Biochemist: The target is a ferric uptake regulator family protein from Lachnospiraceae: MSCKIHPESYDEIIERNWPEGFKKTKQRIDIYKILYSNHEPLSAAEIYSLLNNEHPKEMYAFSTIYRNLIAFEKAGVISKTILSTEENAVYELNNGKHRHYAVCLKCHKKIPLGTCPLHEISHEIEHSIPGFEITGHNLEVYGYCNDCK

The starting binder is a nanobody: QVQLQESGGGLVQAGGSLRLSCAASGRTSDLDFMGWFRKAPGKEREFVAAIFLAAGDIYYADSVKGRFAFSRDNAKNTVYLQMNSLKPEDTAVYYCVAEEYDDREDDDGNALQYWGQGTQVTVSS

Where do they meet?

Structural biologist: Mainly around target Ala61 to Arg67, numbering each chain sequentially. Binder aromatics from CDR1, CDR2 and the framework cover target Tyr48, Phe62 and Tyr66, while CDR3 forms hydrogen bonds with target Gln27, Ser63 and Thr64. All structures and outcomes here are computed, without experimental confirmation.

Biochemist: Does binding survive the binder mutations Asp32Thr and Asp106Tyr intact?

Structural biologist: Yes, it is predicted to hold. Binder position 32 still grazes target Ser63 but leaves Arg67, and position 106 loses its faint touch on target Arg28. Both aspartates are marginal here, which may explain the tolerance. The start remains the running best.

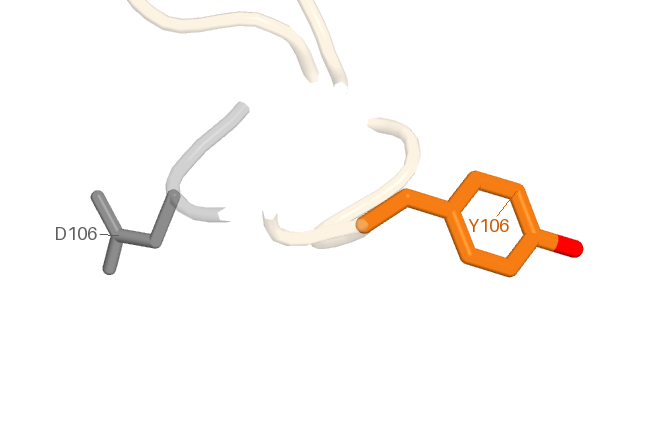
Asp106Tyr, with the old binder overlaid on the new pose, the old side chain gray and the new orange; target residues, blue elsewhere, are too distant to draw. Throughout, dashed lines are the polar contacts of just the one model drawn; the text follows the consensus of the predictions, so the two can differ.

Biochemist: Is Phe52Val with Asn110Gly a gain-of-affinity pair?

Structural biologist: No, predicted affinity is about unchanged, and neither is kept. Binder Val52 retains target Tyr66 but misses Phe62 and Ser63, while Gly110 gives up hydrogen bonds to target Ala61 and Thr64. The contacts don't explain why this costs so little.

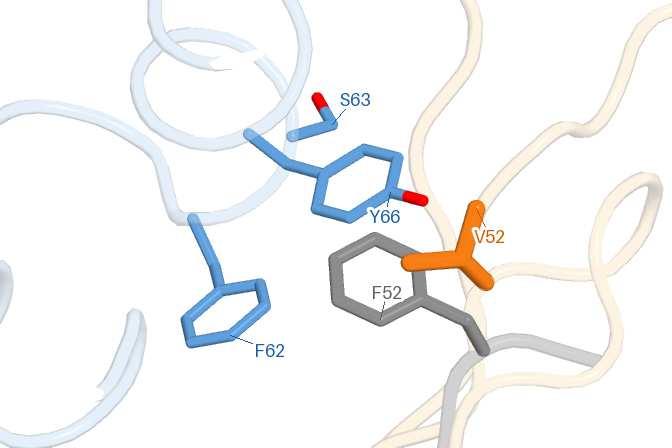
Phe52Val with target Phe62, Ser63 and Tyr66.

Biochemist: Which direction does affinity move with Ala55Ser and Asp57Met?

Structural biologist: Upward in the prediction, making this the running best. Neither new CDR2 residue touches the target steadily, and the old Asp57 only brushes target Tyr66, so the reason is unclear.

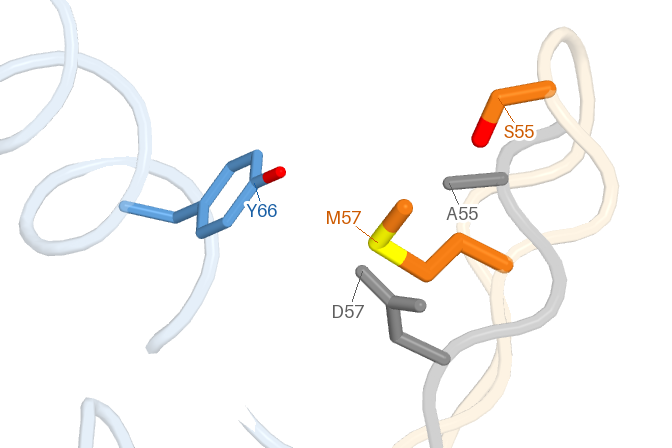
Asp57Met and Ala55Ser with target Tyr66.

Biochemist: Does binding survive Met57Glu intact?

Structural biologist: Yes, and it is predicted to improve. Where methionine has no stable partner, glutamate hydrogen-bonds to target Tyr66 and forms a salt bridge with target Lys80. Being longer than the original aspartate, it probably brings its carboxylate within better reach. Glu57 carries forward.

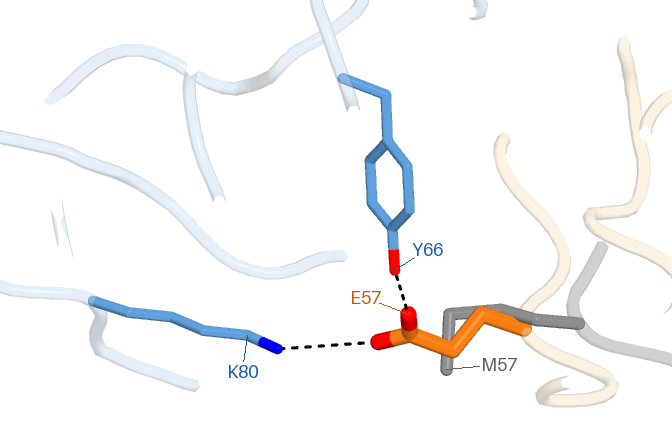
Met57Glu with target Tyr66 and Lys80.

Biochemist: Do Phe33Val, Tyr101Arg and Asp108Gly together gain affinity?

Structural biologist: Yes, computed affinity improves, and all are kept. Binder Val33 stays against target Ser63 but leaves Phe62, which binder Ala50 and Glu99 now contact. Binder Arg101 lies against target Arg67, as the tyrosine does, despite their like charges. Gly108 sheds contacts with target Thr25 and Lys26 but retains the backbone hydrogen bond to Gln27. Binder Glu57 loses its salt bridge, so that seems dispensable. No single mutation can take the credit.

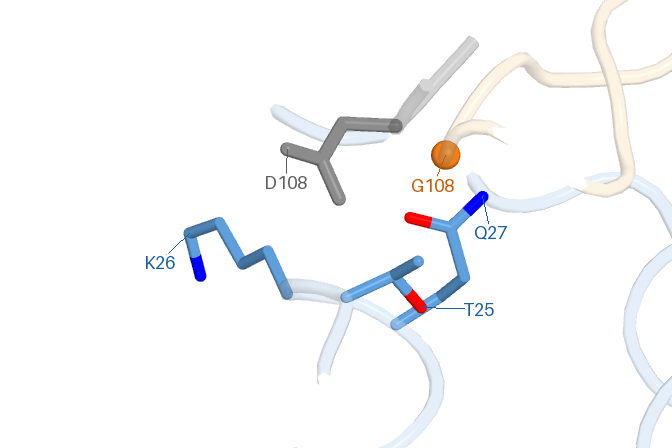
Asp108Gly with target Thr25, Lys26 and Gln27.

Biochemist: Which way does affinity move with Tyr59Leu and Glu99Asn?

Structural biologist: Downward, as modelled, so both are dropped. Binder Leu59 keeps target Phe62 and Tyr66 but loses Ala44 and Asn88. Asn99 still bonds to target Ser63, but lacks glutamate's contact with Ala61 and its hydrogen bond to the Phe62 backbone. Shorter reach at either position could be responsible.

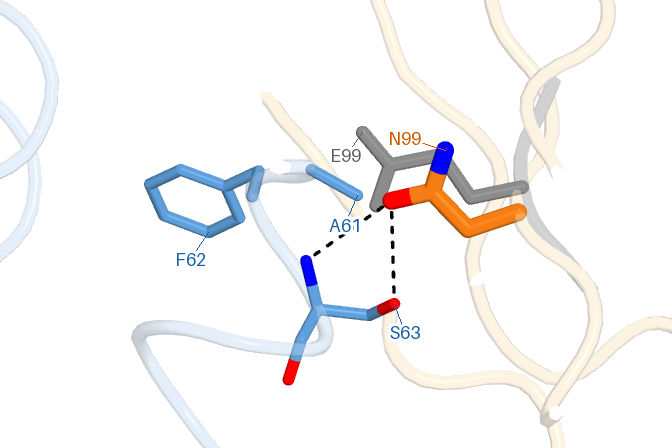
Glu99Asn with target Ala61, Phe62 and Ser63.

Biochemist: Does binding survive Phe52Ile intact?

Structural biologist: Yes, intact by prediction, though the mutant doesn't replace the running best. Isoleucine preserves hydrophobic contact with target Phe62 and Tyr66, and binder Asp32 picks up target Ser63 as position 52 releases it. An aromatic ring appears unnecessary here.

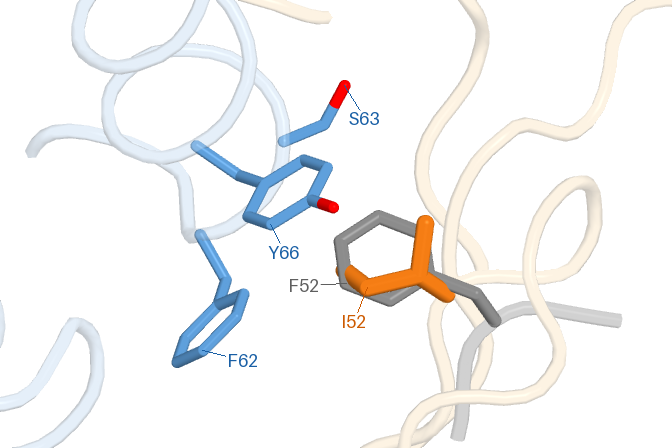
Phe52Ile with target Phe62, Ser63 and Tyr66.

Biochemist: Is Phe52Ile with Glu105His a gain-of-affinity combination?

Structural biologist: No, expected affinity stays about level, and neither is adopted. Ile52 behaves as before. Binder His105 rests against target Arg67, replacing glutamate's salt bridge there and losing its hydrogen bond to target Thr64. Those polar links seem replaceable.

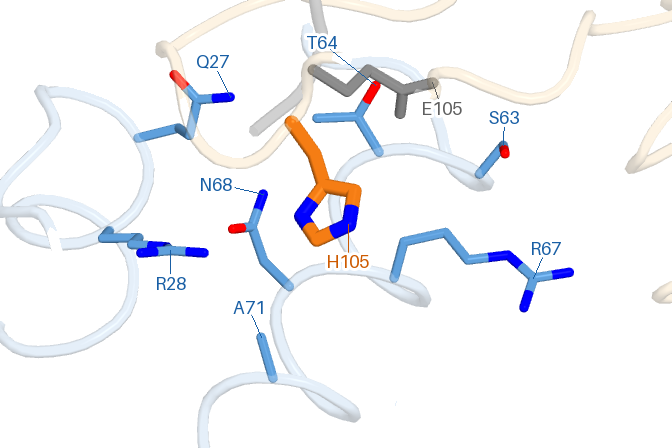
Glu105His with nearby target residues, including Thr64 and Arg67.

Biochemist: Where does affinity go with Gly108Ser?

Structural biologist: Downward, the prediction says, so glycine stays. Serine only skims target Thr25 and Gln27, and the backbone hydrogen bond to Gln27 disappears. Aspartate can make that bond too, so a side chain isn't forbidden, but glycine's flexibility may let this loop settle more comfortably.

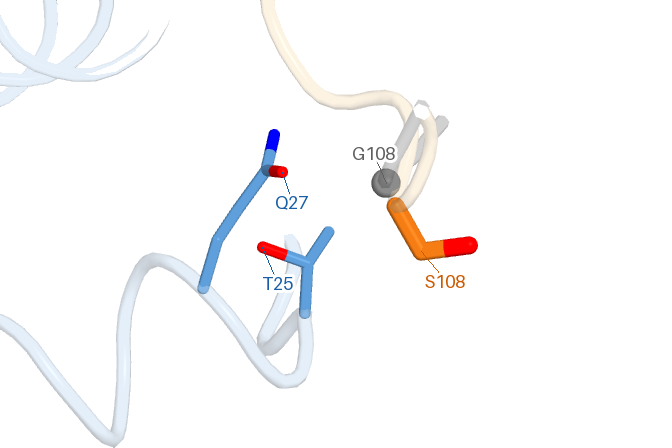
Gly108Ser with target Thr25 and Gln27.

Biochemist: Does binding come through Met34Ile intact?

Structural biologist: Yes, modelled binding is much the same. Neither side chain at this CDR1 position holds a target contact; it typically points into the nanobody's core. Methionine stays.

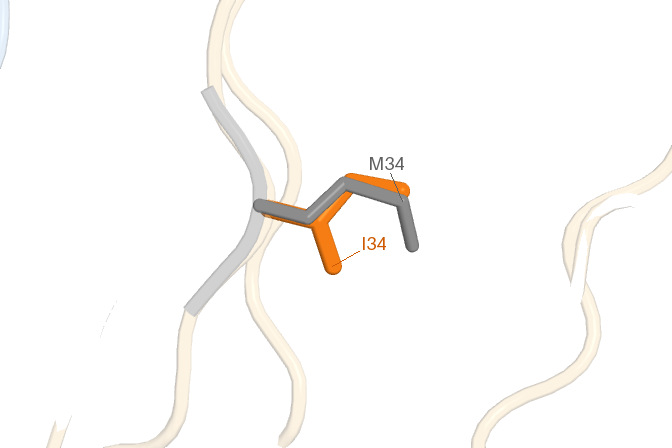
Met34Ile, with no target residue near enough to draw.

Biochemist: Do Arg101Glu and Asn110Trp bring a gain in affinity?

Structural biologist: No, they reduce predicted affinity sharply and are discarded. Binder Glu101 still touches target Arg67, now without like-charge repulsion. Trp110, however, gives up asparagine's hydrogen bonds to target Thr64 and the Met59 and Ala61 backbone, meeting Gln27 and Arg67 instead. Binder Glu105 also loses its polar links. Since glycine at 110 is tolerated in an earlier mutant, bulk displacing the loop is a likelier explanation than lost bonds alone, although Glu101 may contribute.

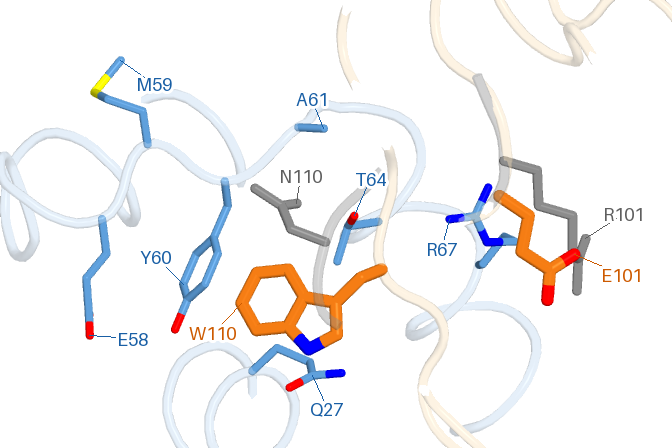
Asn110Trp and Arg101Glu with target residues including Gln27, Met59, Ala61, Thr64 and Arg67.

Biochemist: Which direction does affinity take with Glu99Asp, Asp106Tyr and Gly109Tyr?

Structural biologist: Steeply downward in the prediction, so none is kept. Binder Asp99, like asparagine, holds target Ser63 but loses Ala61 and Phe62. Tyr109 forfeits glycine's backbone hydrogen bond to target Gln27. Tyr106 remains peripheral and is tolerated in the first mutant, which points toward the shortened 99 or bulky 109 without separating them.

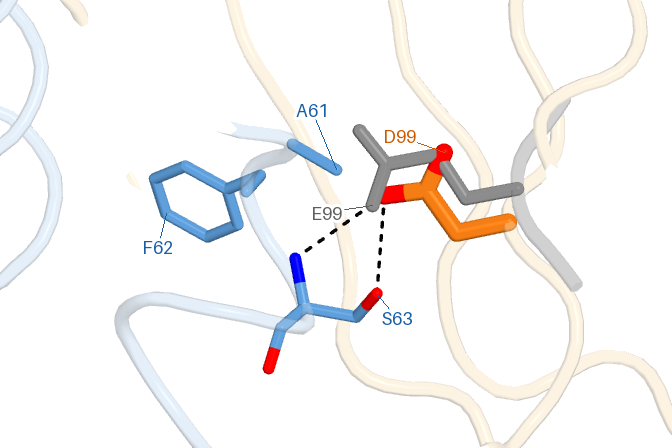
Glu99Asp with target Ala61, Phe62 and Ser63.

Biochemist: Does binding survive Asp32Phe intact?

Structural biologist: No, it is predicted to weaken, and aspartate stays. In the running best, binder Asp32 forms a salt bridge with target Arg67. Phenylalanine leans on target Ser63 instead, and binder Arg101 also loses touch with Arg67. The missing bridge probably matters; the earlier tolerance of threonine comes in a design with no such bridge to lose.

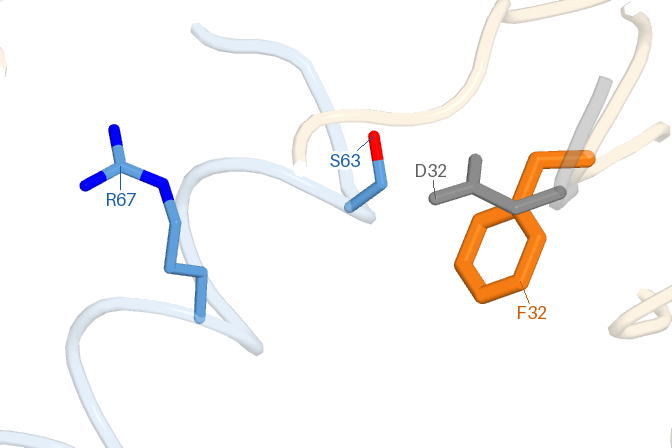
Asp32Phe with target Ser63 and Arg67.

Biochemist: Is Arg104Ser a gain-of-affinity substitution?

Structural biologist: No, computed affinity is essentially unchanged. Neither residue at this CDR3 position has a lasting target contact, which fits. The running best stands.

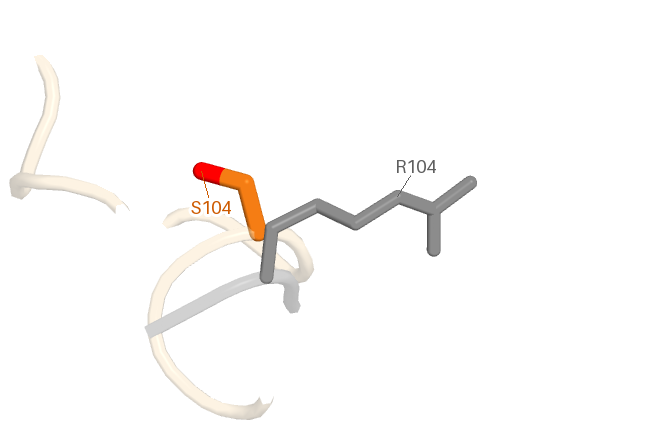
Arg104Ser, with no target residue near enough to draw.

Biochemist: Which way does affinity move with Phe52Ile and Arg104Ser together?

Structural biologist: Upward by prediction, and both join the running best, although each is neutral alone. The nanobody settles differently, with Ile52 against target Phe62 and Tyr66, and Ser104 just reaching target Gln27. Binder Asp32 gains target Ser63 and binder Val33 gains Phe62, but that also happens with Phe52Ile alone. The benefit may therefore lie in the repositioning.

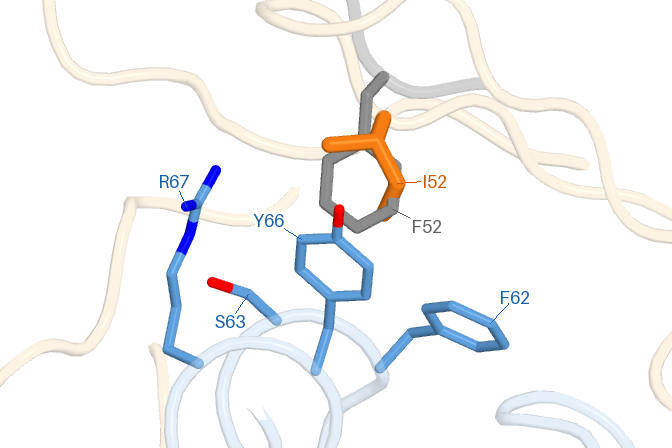
Phe52Ile with target Phe62, Ser63, Tyr66 and Arg67.

Biochemist: Does binding survive Arg101Lys and Gly108Asp intact?

Structural biologist: No, modelled binding weakens, and both are dropped. Lys101 hardly reaches target Arg67, where arginine's flat guanidinium group may fit better. Asp108 keeps the backbone bond to target Gln27 and adds contact with Thr25, but binder Glu100 and Asp102 lose their backbone bonds to target Ser63. Either mutation could be unsettling the loop.

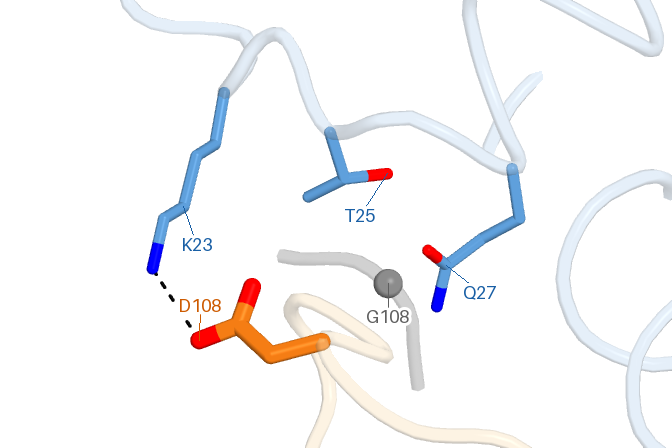
Gly108Asp with target Lys23, Thr25 and Gln27, the old binder overlaid on the new pose.

Biochemist: Which design is best overall?

Structural biologist: The one carrying Phe33Val, Phe52Ile, Ala55Ser, Asp57Glu, Tyr101Arg, Arg104Ser and Asp108Gly. It is predicted to bind far better than the start, with a confidently modelled interface: QVQLQESGGGLVQAGGSLRLSCAASGRTSDLDVMGWFRKAPGKEREFVAAIILASGEIYYADSVKGRFAFSRDNAKNTVYLQMNSLKPEDTAVYYCVAEERDDSEDDGGNALQYWGQGTQVTVSS

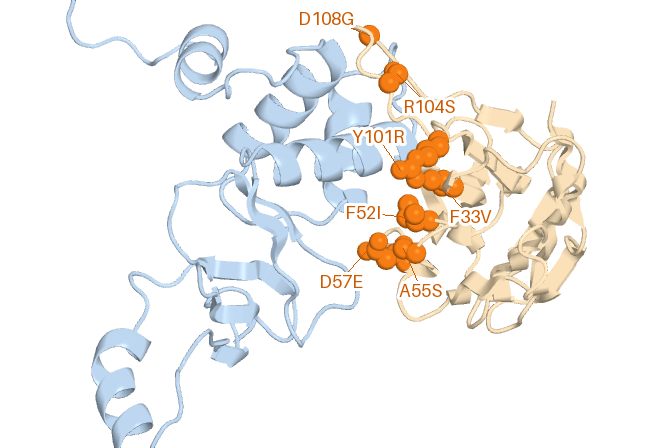
The final complex, target pale blue and binder pale orange, with side chains that differ from the start as orange spheres.

Biochemist: What does this target want from a binder?

Structural biologist: The predictions favor hydrophobic cover over target Tyr48, Phe62 and Tyr66, supplied by binder Val33, Phe37, Phe47, Ile52 and Tyr59. Around it, they favor well-placed binder carboxylates: Asp32 for target Arg67, Glu57 for target Tyr66, and Glu99 for the target backbone at Phe62 and Ser63. They also favor a compact CDR3 stretch, with Gly108 and Gly109 offering their backbone to target Gln27, and Asn110 bonding to target Thr64 and nearby backbone.

They argue directly against serine at binder 108 and phenylalanine at 32. Less certainly, because the mutations come in groups, they disfavor bulky aromatics at 109 and 110, shorter side chains at 59 and 99, and replacing Arg101, despite the positive charge it faces.